Designing a minibinder against a STAS domain-containing protein from Terriglobus albidus

An arginine on one of the target's helices was the most distinctive residue of this site, placing a positive charge beside a hydrophobic patch of methionine, leucine and isoleucine. The target was a STAS domain-containing protein from Terriglobus albidus, and the binder was an 83-residue minibinder. All structures and outcomes described here were computed, and none was confirmed by experiment.

Target sequence: MTPMSIRKRAVNILQLPGQISSSSHAEILRRLKLAVQSGHPRFVLDCSRIEVMGAEEIQFILSCLEEAMKHNGDVRLAAVTPEARAVLQNAGISRLFEIYGSTESAIHSYQVRPASMAPLYSETAETQPDSEYAA

Starting binder sequence: NEKKLRLLVFKLLFRRFLKVLKQNDGPDPDARKRIKRRLGEFIEEFMEKTGDPPEFPFDPEEFENMSVEEMERFFDELLRRFR

Modelled complex:
Amino acid sequence: MTPMSIRKRAVNILQLPGQISSSSHAEILRRLKLAVQSGHPRFVLDCSRIEVMGAEEIQFILSCLEEAMKHNGDVRLAAVTPEARAVLQNAGISRLFEIYGSTESAIHSYQVRPASMAPLYSETAETQPDSEYAA
Amino acid sequence: NEKKLRLLVFKLLFRRFLKVLKQNDGPDPDARKRIKRRLGEFIEEFMEKTGDPPEFPFDPEEFENMSVEEMERFFDELLRRFR
Repeated sequence: MTPMSIRKRAVNILQLPGQISSSSHAEILRRLKLAVQSGHPRFVLDCSRIEVMGAEEIQFILSCLEEAMKHNGDVRLAAVTPEARAVLQNAGISRLFEIYGSTESAIHSYQVRPASMAPLYSETAETQPDSEYAA
Repeated sequence: NEKKLRLLVFKLLFRRFLKVLKQNDGPDPDARKRIKRRLGEFIEEFMEKTGDPPEFPFDPEEFENMSVEEMERFFDELLRRFR
């Protein structure tokens, strides 16, 4: 159909469960890998349900990031609680991720800070989303 | 303790992302630059969390322009300066 259109640069939103079990880890990661293979390697992980960021959750988000980045994509975190944010900071990995207060701002971030050099054509430029993270 | 755990995490993650950067059919140049920038910020966070590093100059822009081999040598030197 349209070659590399604006619509093919859609952002995948994955709402994470409050805890990542081995089965949910495998299922969600498999879905992510399929999306990556289909040319959609841009993700927002909605972390609003994660109150305790433990080793399982950390390993999961790191695996997602690695997979997405291998294919010119990214994983950006949204709605990370202050407690979970502190865990990421204490583990020394918070700056590996772009972290946004809301899924909306995380989605918008892909226009401001795209995952690749592919041109950004006004897919959401006509909206006025607040760019909360620029660094 | 916490410092040693942070060093272990730093070591493991740094090598994993270097492995991604070594793939010939891996990320394109723009994505590689972004990965290198995030590694630079990761290093800054490590230095900040581990305490006052010695006079070890770190320029994220210079880091982004390093070859993988240069990054490995930088990594080894950095680890040598922290306990």

The starting binder met the target with two helices and the loop between them. Its first helix lay against target L62, L65, E66, M69 and K70, and its loop reached target K70 and N72. Its second helix ran across target M69 and L96 to the arginine, R95. Each trial made one or two substitutions in the best design so far, called the incumbent, and was compared with it.

Trial 1. The substitutions were G to W at position 26, in the binder's loop, and D to L at position 30, in its second helix. G26 had grazed target K70, and D30 had rested against target M117. The variant was predicted to bind the target worse, and the starting design remained the incumbent. Neither new side chain found a steady partner. The binder shifted, losing the contact of its F17 with target L65 and the backbone hydrogen bond from its D28 to target N72. Replacing a flexible glycine may have strained the loop, but the two effects could not be separated.

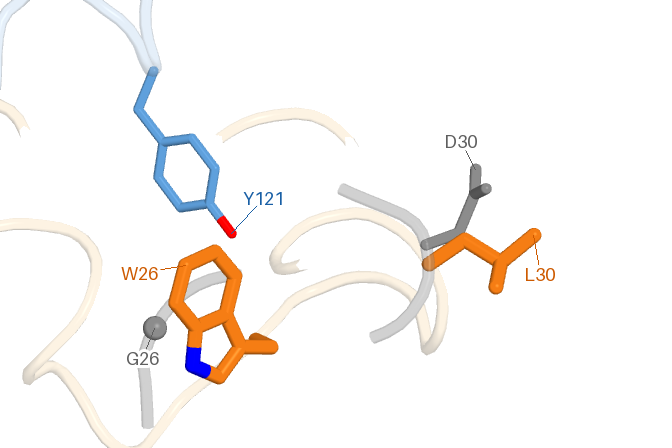
G to W at position 26 and D to L at position 30 near target Y121, with old side chains in gray, new ones in orange and target residues in blue. Throughout, dashed lines are the polar contacts of just the one model drawn; some don't hold up in repeat predictions, and the text doesn't count them.

Trial 2. Two substitutions were made in the second helix, E to S at position 44 and E to N at position 45. E44 had formed a salt bridge with target R95. E45 had packed against target G92 and R95 and hydrogen-bonded to S94 and to the backbone of S94 and R95. Predicted binding deteriorated relative to the incumbent, and the pair was dropped. S44 made no lasting contact, and N45 only brushed target G92. Binder V9 gained a contact with target A91, while binder A31 and R34 lost their hold on target N72 and A115, respectively. The shorter, neutral side chains probably lacked the reach and charge to engage the arginine and its neighbouring backbone.

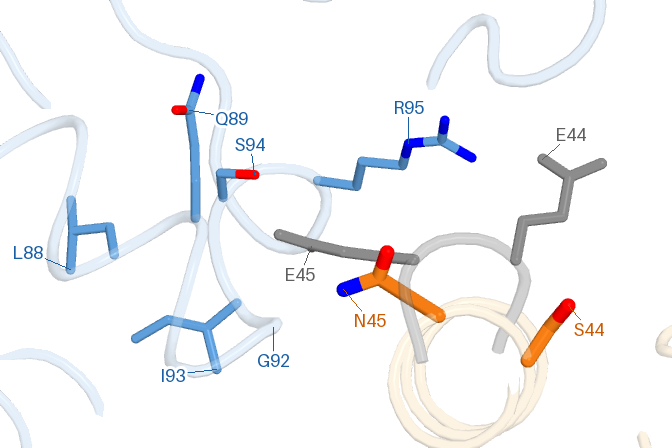
E to S at position 44 and E to N at position 45, with target G92, I93, S94 and R95.

Trial 3. The substitution was D to H at position 28, a loop residue whose backbone had hydrogen-bonded to target N72. It yielded a binder expected to grip the target about as firmly as the incumbent, which stayed in place. H28 had no stable target contact, and binder P27 came away from target K70, but binder R34 picked up a hydrogen bond to N72. That new bond may have offset the losses, suggesting that the target asparagine could be engaged in more than one way.

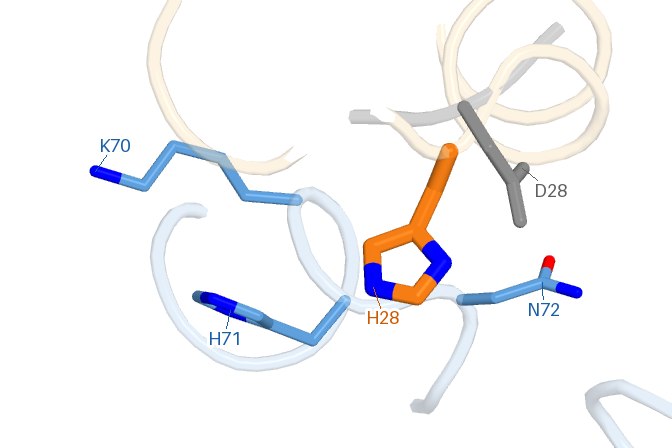
D to H at position 28, with target K70, H71 and N72.

Trial 4. The substitution was E to W at position 44, this time the only change to the glutamate that had paired with target R95. With it, the binder appeared in the prediction to bind less tightly, and the incumbent was kept. W44 made only glancing contact with R95. Tryptophan can stack against arginine, but here it seemed a poor replacement for the salt bridge. Together with trial 2, this pointed to a preference for negative charge at position 44.

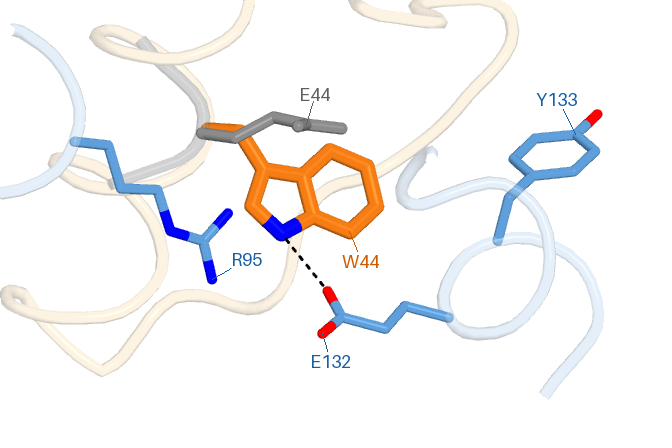
E to W at position 44, with target R95, E132 and Y133.

Trial 5. The substitution was A to P at position 31, early in the second helix, where the alanine had packed against target N72. In the presence of the proline, predicted binding was greatly diminished, and the variant was discarded. The binder could not be placed on the target with confidence, so no new contacts could be assigned. Proline lacks a backbone amide hydrogen and restricts backbone geometry, so it may have distorted the helix where it approached N72.

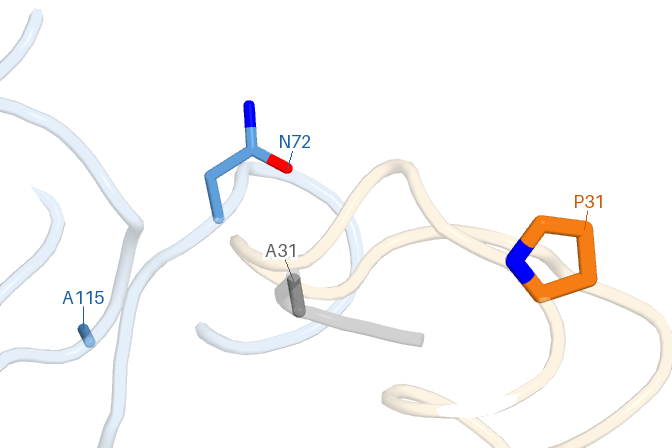
A to P at position 31, overlaid on the incumbent's pose, with target N72 and A115.

Trial 6. The substitution was P to Y at position 27, where the loop's proline had leaned on target K70. The tyrosine variant was predicted to bind far worse, leaving the incumbent unchanged. Y27 packed against target N72 instead. The backbone hydrogen bond from binder D28 to N72 disappeared, as did the packing of binder R38 on target M69. Trial 3 had tolerated similar losses at the loop, so the larger cost here may have come from giving up the proline's control of loop shape.

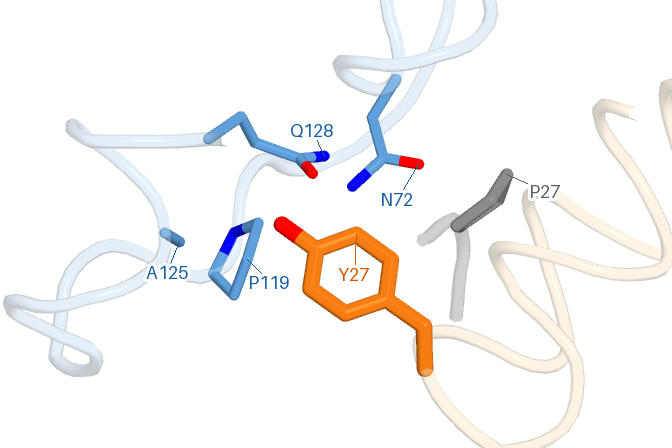
P to Y at position 27, with target N72, P119, A125 and Q128.

Trial 7. The substitution was E to M at position 45, whose glutamate had hydrogen-bonded to target S94 and the backbone of S94 and R95. Computed binding fell below that of the incumbent, and the methionine was not retained. M45 packed against target G92, I93, R95 and L96 but made none of those hydrogen bonds, and the binder's contacts around target N72 rearranged. Broader hydrophobic contact apparently could not replace a carboxylate accepting hydrogen bonds from the target. The asparagine in trial 2 had also failed to make them, consistent with a need for both length and polarity.

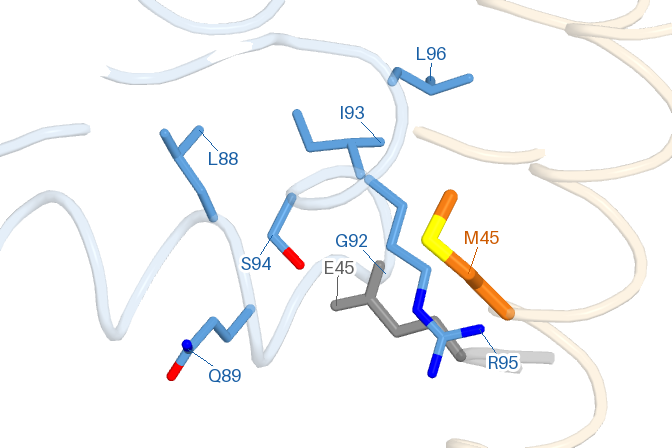
E to M at position 45, with target G92, I93, S94, R95 and L96.

Trial 8. The substitution was P to E at position 27, again replacing the proline that had touched target K70. It gave a binder modelled to hold the target less firmly than the incumbent, and it was set aside. E27 formed no salt bridge with the lysine and only skimmed target N72, while binder D28 again lost its backbone hydrogen bond. With both an aromatic and an acidic replacement faring worse, the proline's rigidity was the likeliest common explanation.

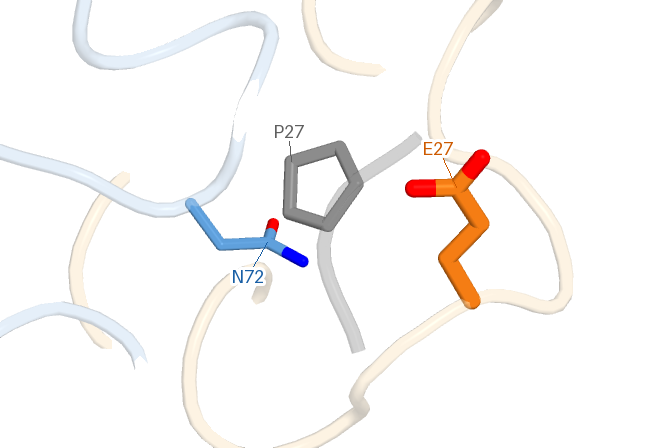
P to E at position 27, with target N72.

Trial 9. The substitutions were D to T at position 28 and E to W at position 41, in the second helix. D28 had bonded to target N72 through its backbone, and E41 had been in marginal contact with target R95. With both, the binder was predicted to bind about as tightly, so the incumbent stood. T28 hydrogen-bonded to N72, W41 lay against target A118 and P119, and binder R38 gained contact with target L65. The added packing brought no evident benefit, although opposing effects of the two substitutions could not be excluded.

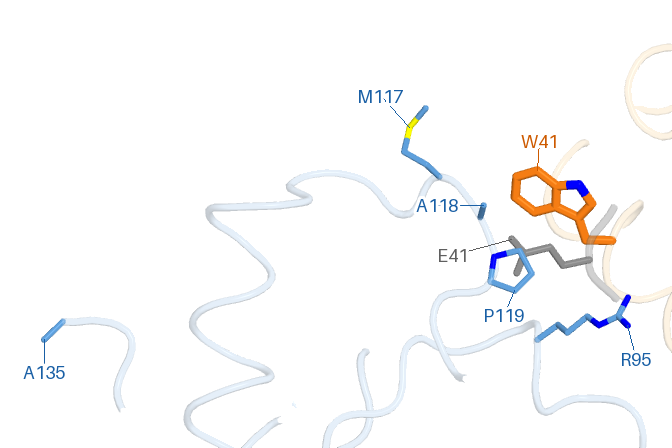
E to W at position 41, with target R95, M117, A118 and P119.

Trial 10. The substitutions were F to V at position 17, in the first helix, and A to I at position 31. F17 had packed against target L65, M69 and L96, and A31 against target N72. In their presence, computed binding dropped sharply, and neither was carried forward. V17 and I31 both lacked steady target contacts. The binder moved, taking its P27 off target K70 and its R34 off target A115. Valine was probably too short to reach the hydrophobic patch, and isoleucine may have crowded the space left by alanine, but either could have driven the loss.

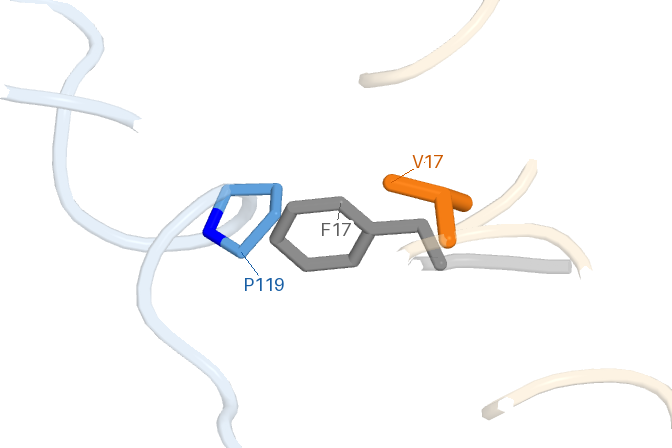
F to V at position 17, with target P119.

Trial 11. The substitutions were F to M at position 17 and D to A at position 28, replacing the ring on the target's hydrophobic patch and the loop residue bonded to target N72. This variant was predicted to bind much worse, and the incumbent was retained. M17 reached only target M69, and A28 had no consistent partner. The pose shifted, separating binder P27 from target K70 and breaking the salt bridge from binder E48 to target R95. Since position 28 had tolerated other residues, loss of the broad aromatic ring was the more plausible cause, though this trial did not isolate it.

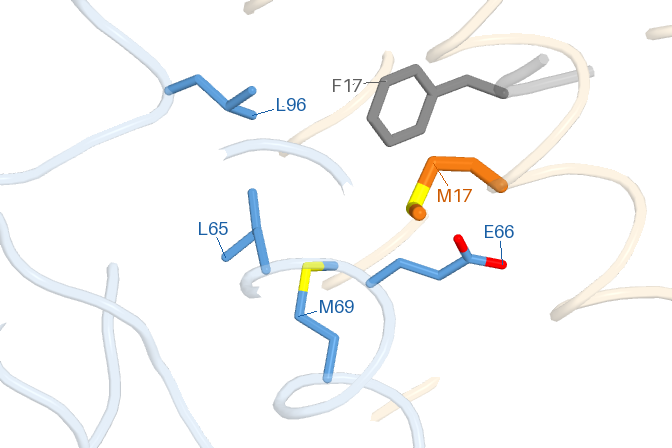
F to M at position 17, with target L65, E66, M69 and L96.

Trial 12. The substitutions were V to M at position 9, in the first helix, and R to K at position 38, in the second. V9 had lightly touched target A91 and I93. R38 had packed on target M69 and L96, formed salt bridges with D74 and E98, and hydrogen-bonded to the L96 backbone, while lying close to the like-charged target R76. Predicted binding improved, and the double variant became the incumbent. M9 still only grazed A91 and I93. K38 kept the M69 packing, the D74 salt bridge and the backbone hydrogen bond, but gave up the E98 bridge and L96 packing and was no longer close to R76. Binder E41 also gained a salt bridge with target R95. Relief of charge repulsion may have helped, but neither substitution was tested alone.

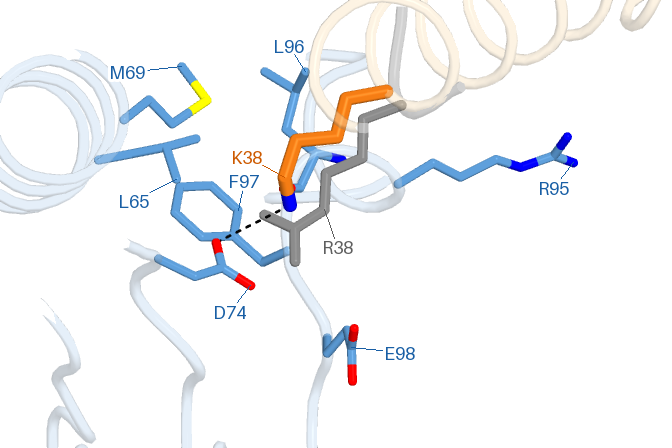
R to K at position 38, with target M69, D74, L96 and E98.

Trial 13. The substitution was E to K at position 41, where the glutamate by then packed against target R95 and formed a salt bridge with it. The resulting binder was expected to grip the target more firmly and became the new incumbent, carrying M9, K38 and K41. K41 kept the packing on R95 without the salt bridge. Binder R34 gained a hydrogen bond to the backbone of target N72 and stopped packing on target A115, while binder D30 left target M117. These contacts did not readily explain the gain. One possibility was that lysine eased the crowding of negative charge near the binder's own E44 and E45.

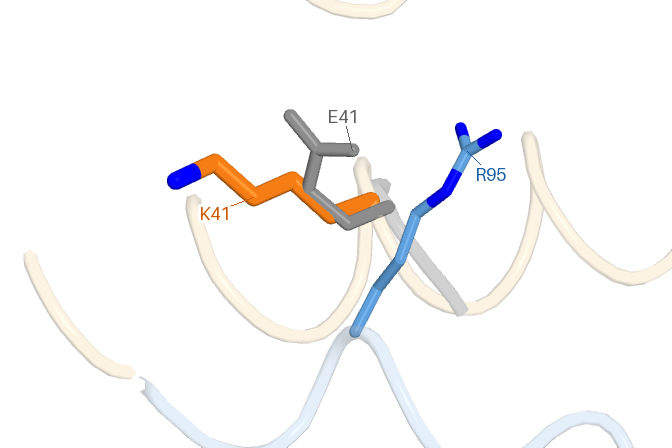
E to K at position 41, with target R95.

Trial 14. The substitution was E to M at position 2, near the start of the first helix. E2 had hydrogen-bonded to target N90 in the starting design but only brushed it in the incumbent. With methionine, the binder appeared in the prediction to bind just as tightly, and the incumbent was kept. M2 made no sustained target contact, suggesting that this peripheral position had been contributing little.

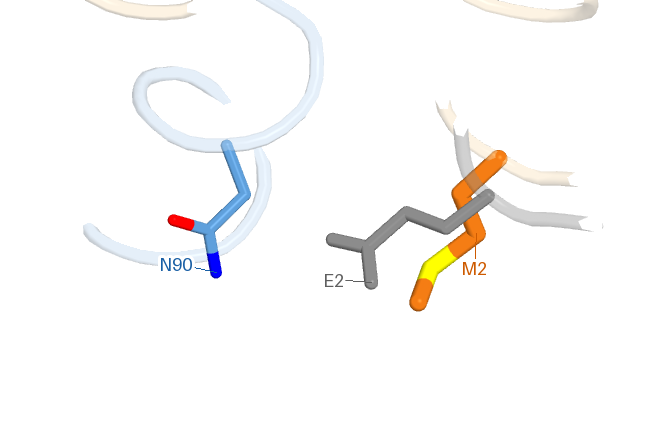
E to M at position 2, with target N90.

Trial 15. The substitution was F to E at position 17, where the incumbent's phenylalanine sat against target M69 and L96. In the presence of the glutamate, predicted binding was severely weakened, and the variant was rejected. The binder adopted a different pose, with E17 only just reaching target Y121. Burying a carboxylate against hydrophobic side chains is costly, which probably made the original pose unfavorable. This single substitution supported the suspicion from trials 10 and 11 that F17 anchored the interface.

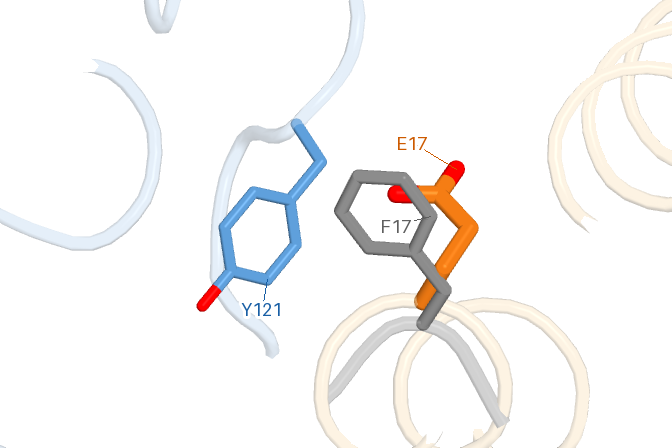
F to E at position 17, with target Y121.

Trial 16. The substitution was E to L at position 2, whose glutamate had been only lightly touching target N90. The leucine variant was predicted to bind about as well, and the incumbent remained. L2 had no steady partner, and packing on target E66 passed from binder V20 to binder F17. As with methionine, a hydrophobic side chain apparently found nothing to engage at this edge of the site.

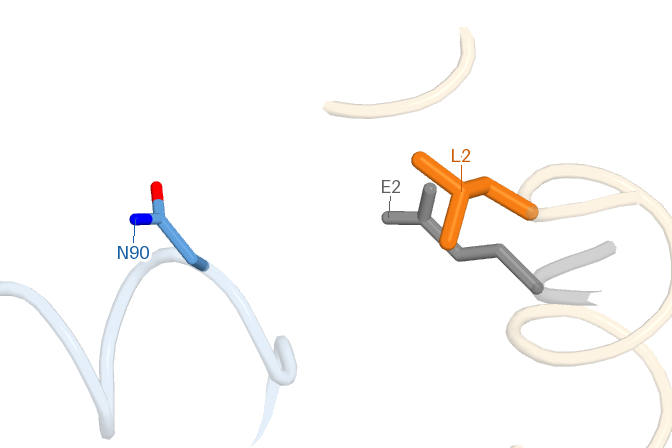
E to L at position 2, with target N90.

The best design overall came from trial 13 and carried V to M at position 9, R to K at position 38 and E to K at position 41. It was predicted to bind far better than the starting design, and its interface was modelled with confidence.

Final binder sequence: NEKKLRLLMFKLLFRRFLKVLKQNDGPDPDARKRIKRKLGKFIEEFMEKTGDPPEFPFDPEEFENMSVEEMERFFDELLRRFR

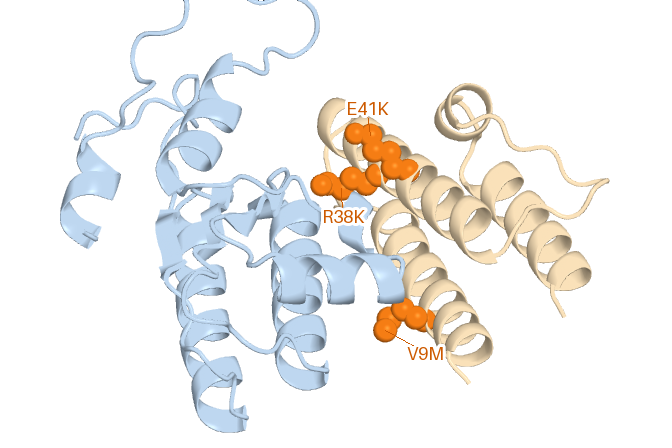
The final complex, with the target in pale blue, the binder in pale orange and the side chains that differ from the start as orange spheres.

The predictions favored a hydrophobic core with polar anchors on either side. At the core, binder F17 covered target M69 and L96, and every variant that replaced it with a smaller or charged residue fared far worse. Binder L13, V20, I35 and F42 supplied the surrounding packing, and binder R6 and R16 engaged the target's N90 backbone and E66, respectively, although none of these was varied.

Around target R95, the predictions favored glutamate at binder position 44 for the salt bridge and at position 45 for hydrogen bonds to target S94 and the adjoining backbone. The untested binder E48 added another salt bridge. That preference for acid did not extend to position 41, where lysine did better than glutamate. Lysine at position 38 paired with target D74 without sitting close to target R76, but its predicted advantage was seen only together with methionine at position 9.

Near target K70 and N72, the predictions favored keeping proline at binder position 27 and alanine at position 31, while positions 2 and 28 tolerated change. They argued against proline at position 31, against replacing G26 and D30 together with larger hydrophobic residues, and against trading the glutamates at positions 44 and 45 for hydrophobic contact.